Substitutions in a nanobody against nucleoid-associated protein DD979_10360

The starting design is a 116-residue nanobody (VHH) whose position on its target, the bacterial nucleoid-associated protein DD979_10360, cannot be predicted with confidence. All structures and binding effects described here are computed, and none has been measured.

Target sequence, possibly a single domain of the protein: MKGGLGNMMKQAQKMQQEMQKVQEDIARMEVTGESGGGLVKVVMNGQHELRRVEIDDSLMGDDKDMLEDLVAAAVNDAAHRVDKESKERMAGVTAGLNLPGGLKMPF

Starting nanobody: QLQLVESGGGLVQAGGSMRLSCAASGTFDIAVMGWHRQAPGKQRELVAKILRDIINYDDSVKGRFTISRDNTKNTVYLQMNSLKVEDTAVYYCAAELSSNLSRYYWGQGTQVTVSS

A model of the two together, with the target as the first chain:
Amino acid sequence: MKGGLGNMMKQAQKMQQEMQKVQEDIARMEVTGESGGGLVKVVMNGQHELRRVEIDDSLMGDDKDMLEDLVAAAVNDAAHRVDKESKERMAGVTAGLNLPGGLKMPF
Amino acid sequence: QLQLVESGGGLVQAGGSMRLSCAASGTFDIAVMGWHRQAPGKQRELVAKILRDIINYDDSVKGRFTISRDNTKNTVYLQMNSLKVEDTAVYYCAAELSSNLSRYYWGQGTQVTVSS
């Protein structure tokens, strides 16, 4: 590993280690999705696993269809937030990467 | 686009009453309508909201404020009685469309000032 090639390989190895750490952090992170102005809240982790569903007591009435719609909307909101946060964290790691030929890290 | 227009704010003495109105533009199907407020130096907080027959109030306004909705006009009202100086804030109308139950639309706000 001589001169410029050796330095490029060290930088690539450091980037790989940082990406692995970010991916592990993303997997453990949690977001809260909401619907109905907060009447349903769900907590989802970075692996898209639901950790908690909180349903306001006022929804325990006769309108089952409304409850079902609100739960689905809250879950979808959480999934969207996980995707957005994951992209932002990964973009922070890959910012300023200078690979030969303008290549970017795959992910 | 959904636009929300608040009206009815202003200056009132403590112990007095005031009614806020918020009209939604267009023919949107609106699931949730409500009111939030932001006092100087504080974060915006829920005051009241209405979804069909479901009504929620912040504990600080229960018994003093009443939310109501006229679905034929897509208009929400906040009747505020027994006003206190701590009710002073910018009051924002909020809505969620039936087509997107996780996105709030906000009005521009109306100032309510309660003097002692």

Residues are numbered sequentially along each chain, without an antibody numbering scheme. Every substitution is in the nanobody, and each round starts from the current lead, the best design up to that point.

Q: In round 1, is Asp53→Lys in the CDR2 loop harmful or helpful?

A: Neither, apparently: predicted binding stays about the same. The substitution reverses a charge, replacing a short acidic side chain with a long basic one. Neither version settles on the target clearly enough for contacts to be read, and the starting design remains the current lead.

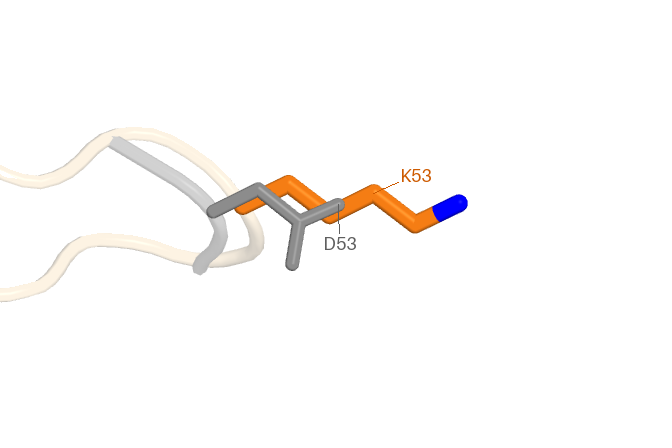
Asp53→Lys is shown with the old side chain gray and the new one orange, and with no target residue (blue in these close-ups) near enough to draw. The close-ups each come from a single predicted structure, whose polar contacts are dashed; the text goes by what most predictions agree on, which may be fewer bonds.

Q: In round 2, does the CDR2 variant Ile54→Gln retain less predicted affinity than the current lead?

A: Yes, it retains less. A branched hydrocarbon gives way to a longer, more flexible polar amide. With the placement uncertain before and after, no particular contact explains the loss. Ile54 stays.

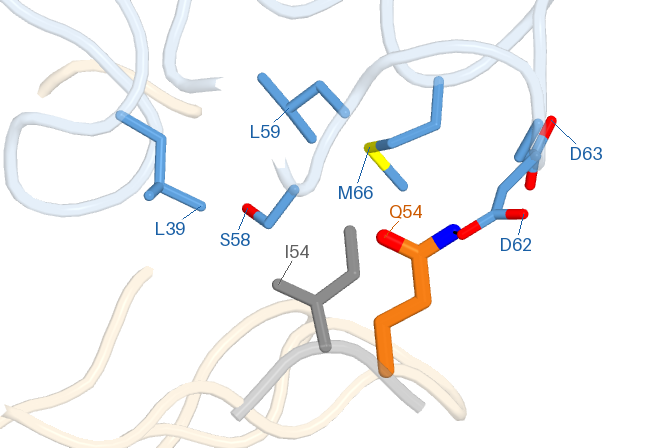
Ile54→Gln is shown with target residues including Leu39, Ser58, Leu59 and Asp63.

Q: In round 3, in what direction, if any, would Lys49→Trp in CDR2 move binding?

A: Downward, by prediction. The substitution removes a positive charge and installs the bulkiest aromatic side chain. The double ring may be hard to accommodate, but there is no dependable pose to check this against. It is not carried forward.

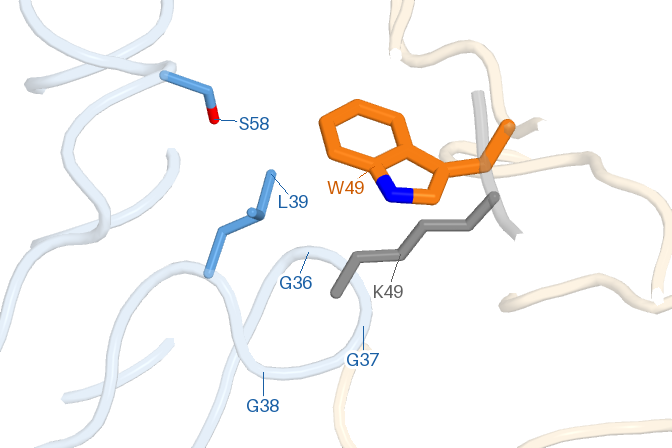
Lys49→Trp is shown with target Gly36, Gly37, Gly38, Leu39 and Ser58.

Q: In round 4, is Leu101→Arg in the CDR3 loop harmful or helpful?

A: Harmful, the prediction suggests. Leucine is easily buried, whereas arginine's charged tip needs water or a polar partner. This position may prefer a compact nonpolar side chain, although neither design has reliable contacts to show it. Leu101 is kept.

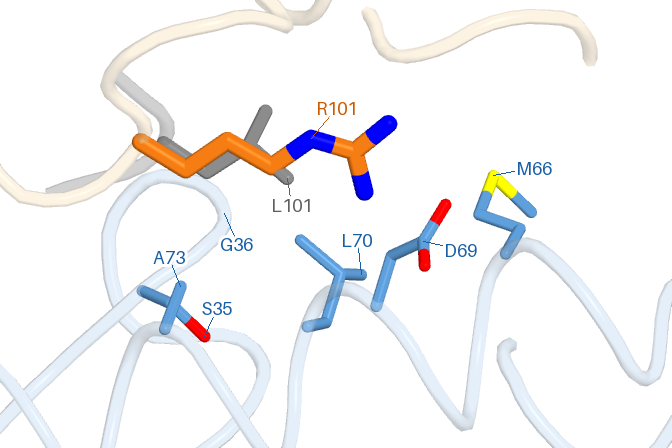
Leu101→Arg is shown with target residues including Gly36, Met66, Asp69 and Leu70.

Q: In round 5, is the CDR2 variant Leu51→Trp expected to retain less affinity than the current lead?

A: Yes, it is expected to retain less. Both side chains are hydrophobic, so the likelier difficulty is tryptophan's size and rigid shape. That is an inference from chemistry alone, since the binding arrangement is unresolved for both designs. Leu51 stays.

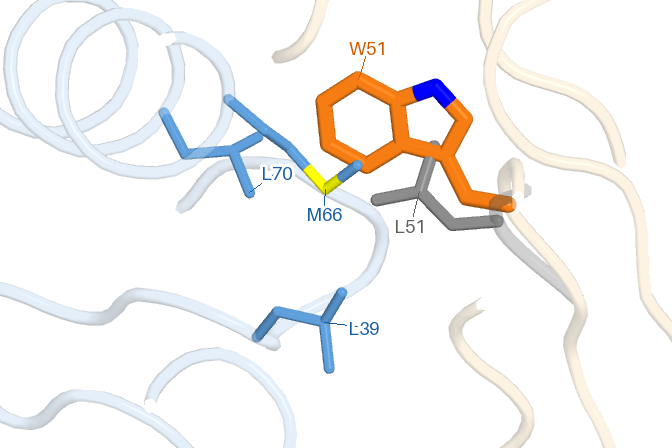
Leu51→Trp is shown with target Leu39, Met66 and Leu70.

Q: In round 6, which way, if at all, would Arg52→Leu in CDR2 move predicted binding?

A: Downward. Leucine offers a nonpolar surface but lacks arginine's reach, charge and side-chain hydrogen bond donors. Any of these could matter, and no target partner can be assigned to either residue. The substitution is dropped.

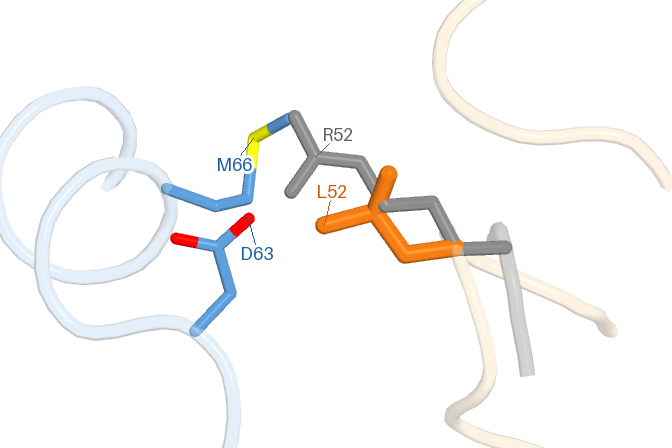
Arg52→Leu is shown with target Asp63 and Met66.

Q: In round 7, is Arg52→Gly harmful or helpful?

A: Harmful to predicted binding, apparently. Glycine removes the side chain and loosens the backbone, and the nanobody's placement remains uncertain. Both glycine and leucine fall short here, which suggests that arginine's length or charge is useful. Arg52 is kept.

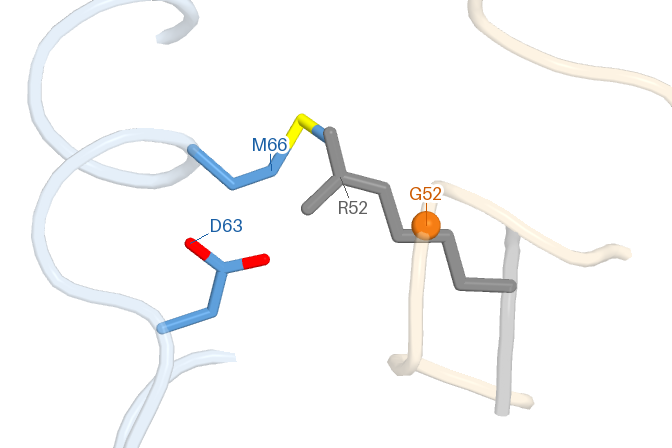
Arg52→Gly is shown with target Asp63 and Met66.

Q: In round 8, does the Leu51→Ile variant retain less computed affinity than the current lead?

A: No, it retains about the same. Isoleucine matches leucine in size and nonpolar character but branches closer to the backbone. Contacts cannot be trusted for either, though the contrast with tryptophan suggests that moderate size suits position 51. The current lead is unchanged.

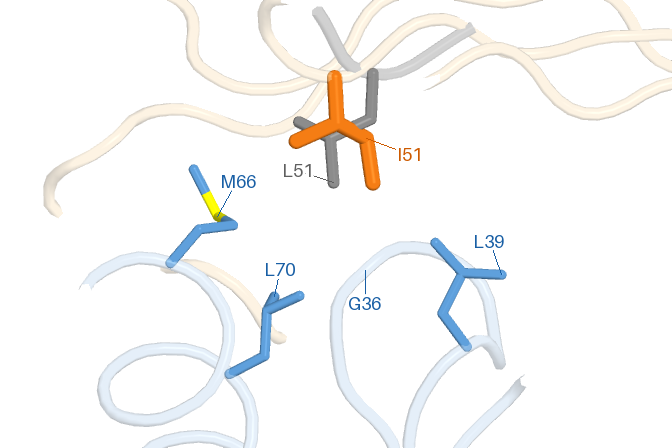
Leu51→Ile is shown with target Gly36, Leu39, Met66 and Leu70.

Q: In round 9, in what direction, if any, would Asp53→Gly in CDR2 together with Ser98→Pro in CDR3 move binding?

A: Downward, as modelled. Glycine frees the backbone and proline restricts it, so either could alter the shape of its loop. No clear pose emerges, and the loss cannot be assigned to one substitution. Neither is kept.

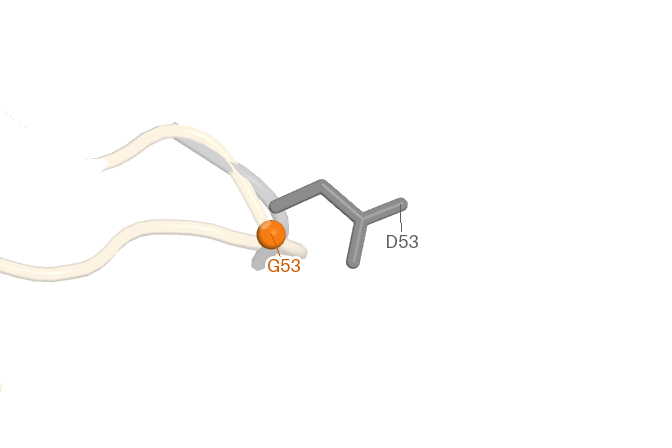
Asp53→Gly is shown with no target residue near enough to draw.

Q: In round 10, is Ser102→Met in CDR3 harmful or helpful?

A: Harmful, according to the prediction. A small side chain with a hydroxyl becomes a long nonpolar one. Lost hydrogen bonding or added bulk could be responsible, but neither design is placed well enough to tell. The starting design is still the current lead.

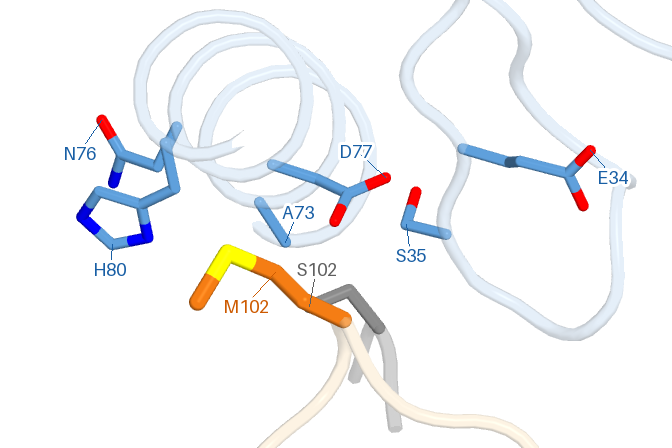
Ser102→Met is shown with target residues including Glu34, Ser35, Ala73 and Asp77.

Q: In round 11, does the variant with both Ile54→Thr and Asn56→Tyr in CDR2 retain less predicted affinity than the current lead?

A: No, it holds more, and the nanobody now takes a well-defined position on the target. Its Tyr56 rests against target Leu39, Asp56 and Ser58, while its Thr54 only grazes target Ser58, Leu59 and Asp63.

Tyrosine's broad ring and polar tip plausibly suit this mixed patch of nonpolar and polar residues, and threonine is smaller and more comfortable in water than isoleucine. Because the substitutions arrive together, neither can take the credit alone. Both go into the new current lead.

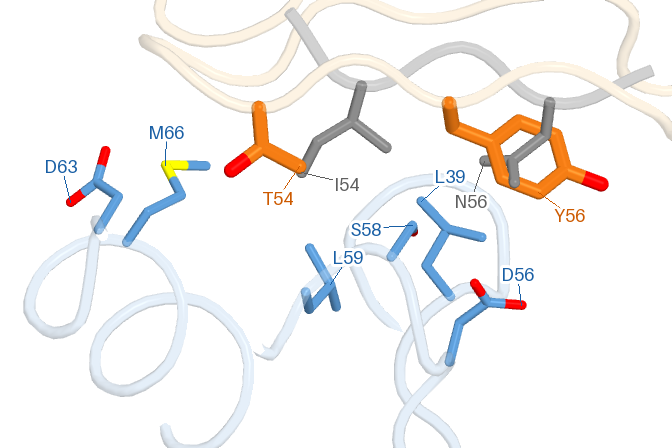
Ile54→Thr and Asn56→Tyr are shown with target Leu39, Asp56, Ser58, Leu59, Asp63 and Met66.

Q: In round 12, in what direction, if any, would Lys49→Tyr move predicted binding?

A: Upward, by a large margin. Lys49 lies against target Gly36, whereas Tyr49 covers both Gly36 and Gly37. The nanobody's Leu51 also gains contact with target Gly36.

Glycines leave a loop's backbone exposed, and a flat ring can probably cover that surface better than a flexible charged chain. Aromatic character alone may not suffice, since tryptophan fares worse in round 3, although that larger ring is tested without Thr54 and Tyr56. Tyr49 joins the current lead.

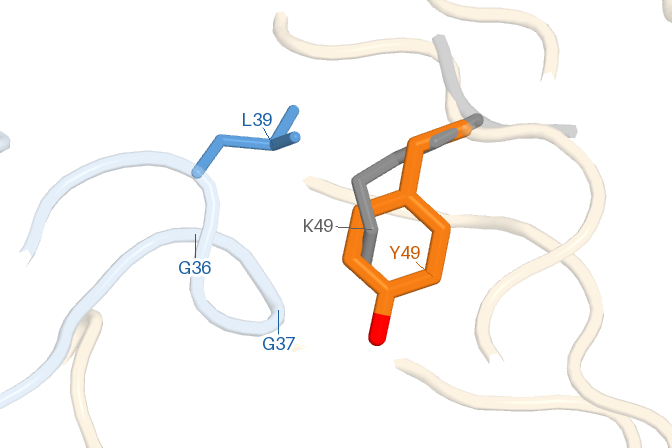
Lys49→Tyr is shown with target Gly36, Gly37 and Leu39.

Q: In round 13, is the pairing of Arg52→Gln and Ser102→Asn harmful or helpful?

A: Very harmful, by prediction. In the current lead, Arg52 leans on target Met66 and forms a salt bridge with target Asp69. The nanobody's Ser102 hydrogen bonds to the target backbone at Glu34 and Ala73 and sits against target Asp77. The variant can no longer be placed reliably.

Neutral glutamine cannot form the salt bridge, and asparagine may be too large to reproduce serine's hydrogen bonds. Both ideas fit the earlier losses at these positions, but this round does not separate them. Arg52 and Ser102 stay.

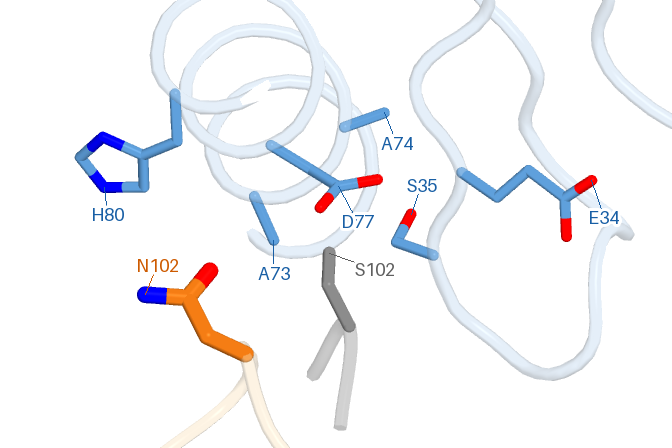
Ser102→Asn is shown on the earlier design's pose with target residues including Glu34, Ala73 and Asp77.

Q: In round 14, does Asp53→Lys, now made alongside Tyr49, Thr54 and Tyr56, leave less predicted affinity than the current lead has?

A: No, it leaves about the same. The nanobody's Asp53 sits near target Asp63, putting negative charges close together, while Lys53 makes contact with that same residue. Removing the repulsion looks favorable, so the contacts do not explain the flat result. Surrounding water may screen these charges. As in round 1, Asp53 stays.

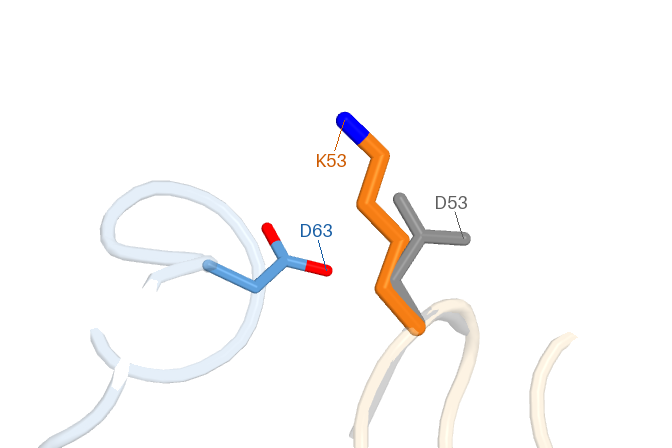
Asp53→Lys is shown with target Asp63.

Q: In round 15, which way, if at all, would Leu51→Trp move binding when made in the current lead?

A: Steeply downward, as computed. Leu51 nestles against target Gly36 and the hydrophobic side chains of target Leu39, Leu59 and Met66. With tryptophan, the nanobody loses its defined position. The patch probably has room for a medium aliphatic side chain but not a double ring, which agrees with rounds 5 and 8. Leu51 is kept.

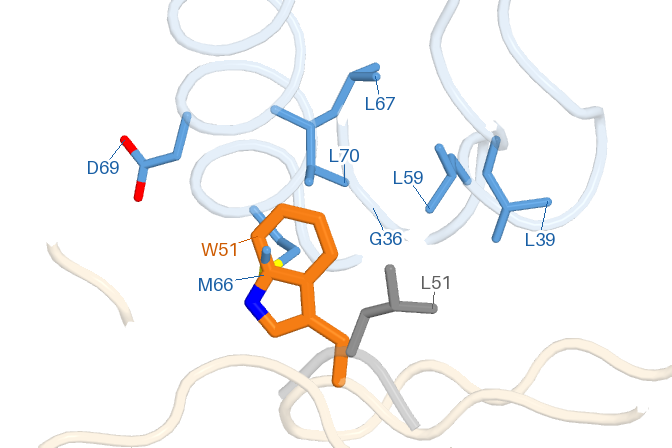
Leu51→Trp is shown on the earlier design's pose with target residues including Gly36, Leu39, Leu59 and Met66.

Q: In round 16, is Leu101→Phe harmful or helpful?

A: Harmful, apparently, with a large predicted loss. Leu101 makes a backbone-to-backbone hydrogen bond with target Gly36 and presses against Met66, Asp69 and Leu70 on a target helix. The phenylalanine variant has no dependable placement.

Since phenylalanine is also hydrophobic, shape seems to matter: its rigid ring may crowd the helix and pull the backbone bond out of line. Arginine, also larger than leucine, loses here in round 4. Leu101 stays.

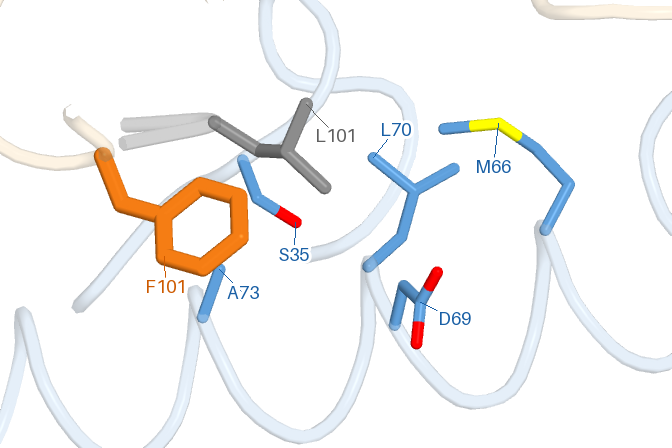
Leu101→Phe is shown on the earlier design's pose with target Ser35, Met66, Asp69, Leu70 and Ala73.

Q: In round 17, does the CDR3 variant Tyr104→Thr retain less predicted affinity than the current lead?

A: No, it holds more. Tyr104 lies against target Gly37 and hydrogen bonds to its backbone, whereas Thr104 makes no persistent contact with the target. The nanobody's Leu51 also loses touch with target Gly36.

These lost contacts do not explain the gain. A smaller side chain might relieve crowding or let CDR3 settle more comfortably, but that is conjecture. Thr104 is carried forward.

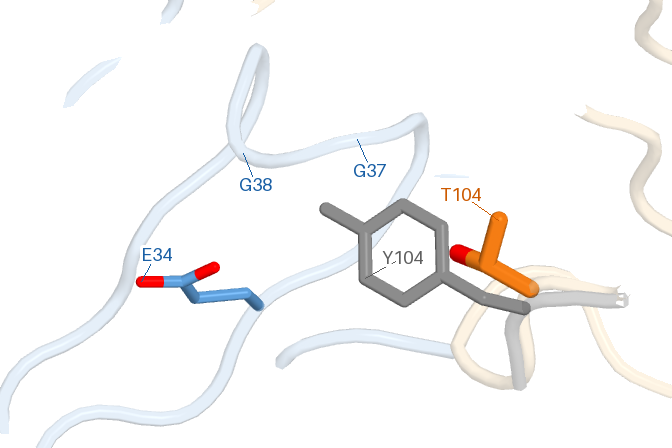
Tyr104→Thr is shown with target Glu34, Gly37 and Gly38.

Q: Which design is best overall?

A: The round 17 design, which carries Lys49→Tyr, Ile54→Thr, Asn56→Tyr and Tyr104→Thr. It is predicted to bind far better than the starting nanobody, and its interface is modelled with confidence.

Final sequence: QLQLVESGGGLVQAGGSMRLSCAASGTFDIAVMGWHRQAPGKQRELVAYILRDTIYYDDSVKGRFTISRDNTKNTVYLQMNSLKVEDTAVYYCAAELSSNLSRTYWGQGTQVTVSS

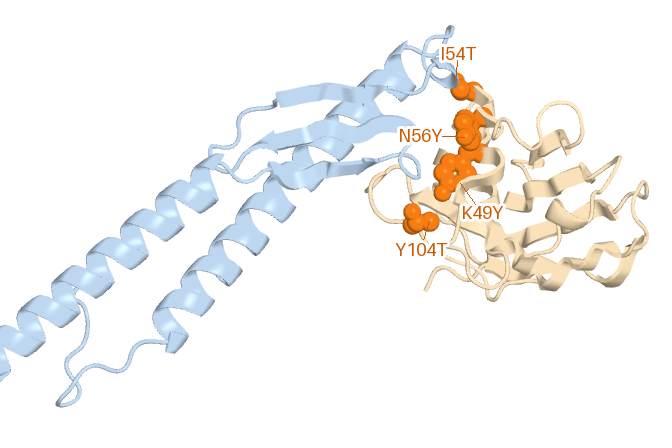
The whole final complex is shown with the target pale blue, the nanobody pale orange and the side chains that differ from the start as orange spheres.

Q: What does this target want from a binder?

A: The predictions favor a binder that covers the target's Gly36 and Gly37 loop and fills the hydrophobic patch beside it. The nanobody's Tyr49 lies over those glycines, Glu96 hydrogen bonds to their backbone, and the backbone of Leu101 bonds to that of Gly36. Medium aliphatic side chains suit the patch: Leu51 meets target Leu39, Leu59, Met66 and Leu70, Leu101 meets target Met66, Asp69 and Leu70, and framework Leu46 touches target Leu39.

Around this core, the predictions favor arginine at nanobody position 52 to pair with target Asp69, and a small hydroxyl at 102 to reach the target backbone at Glu34 and Ala73. They also favor Thr54 and Tyr56 as a pair, with the threonine now resting on target Leu59 and the tyrosine on target Leu39, Asp56 and Ser58. Nanobody position 53 accepts aspartate or lysine about equally, and position 104 does better with threonine than with tyrosine.

The predictions argue against tryptophan at 51 and, at least in the starting design, tryptophan at 49, glutamine at 54 and the combination of Gly53 with Pro98. They also disfavor replacing Arg52 with a neutral residue or putting larger side chains at 101 and 102.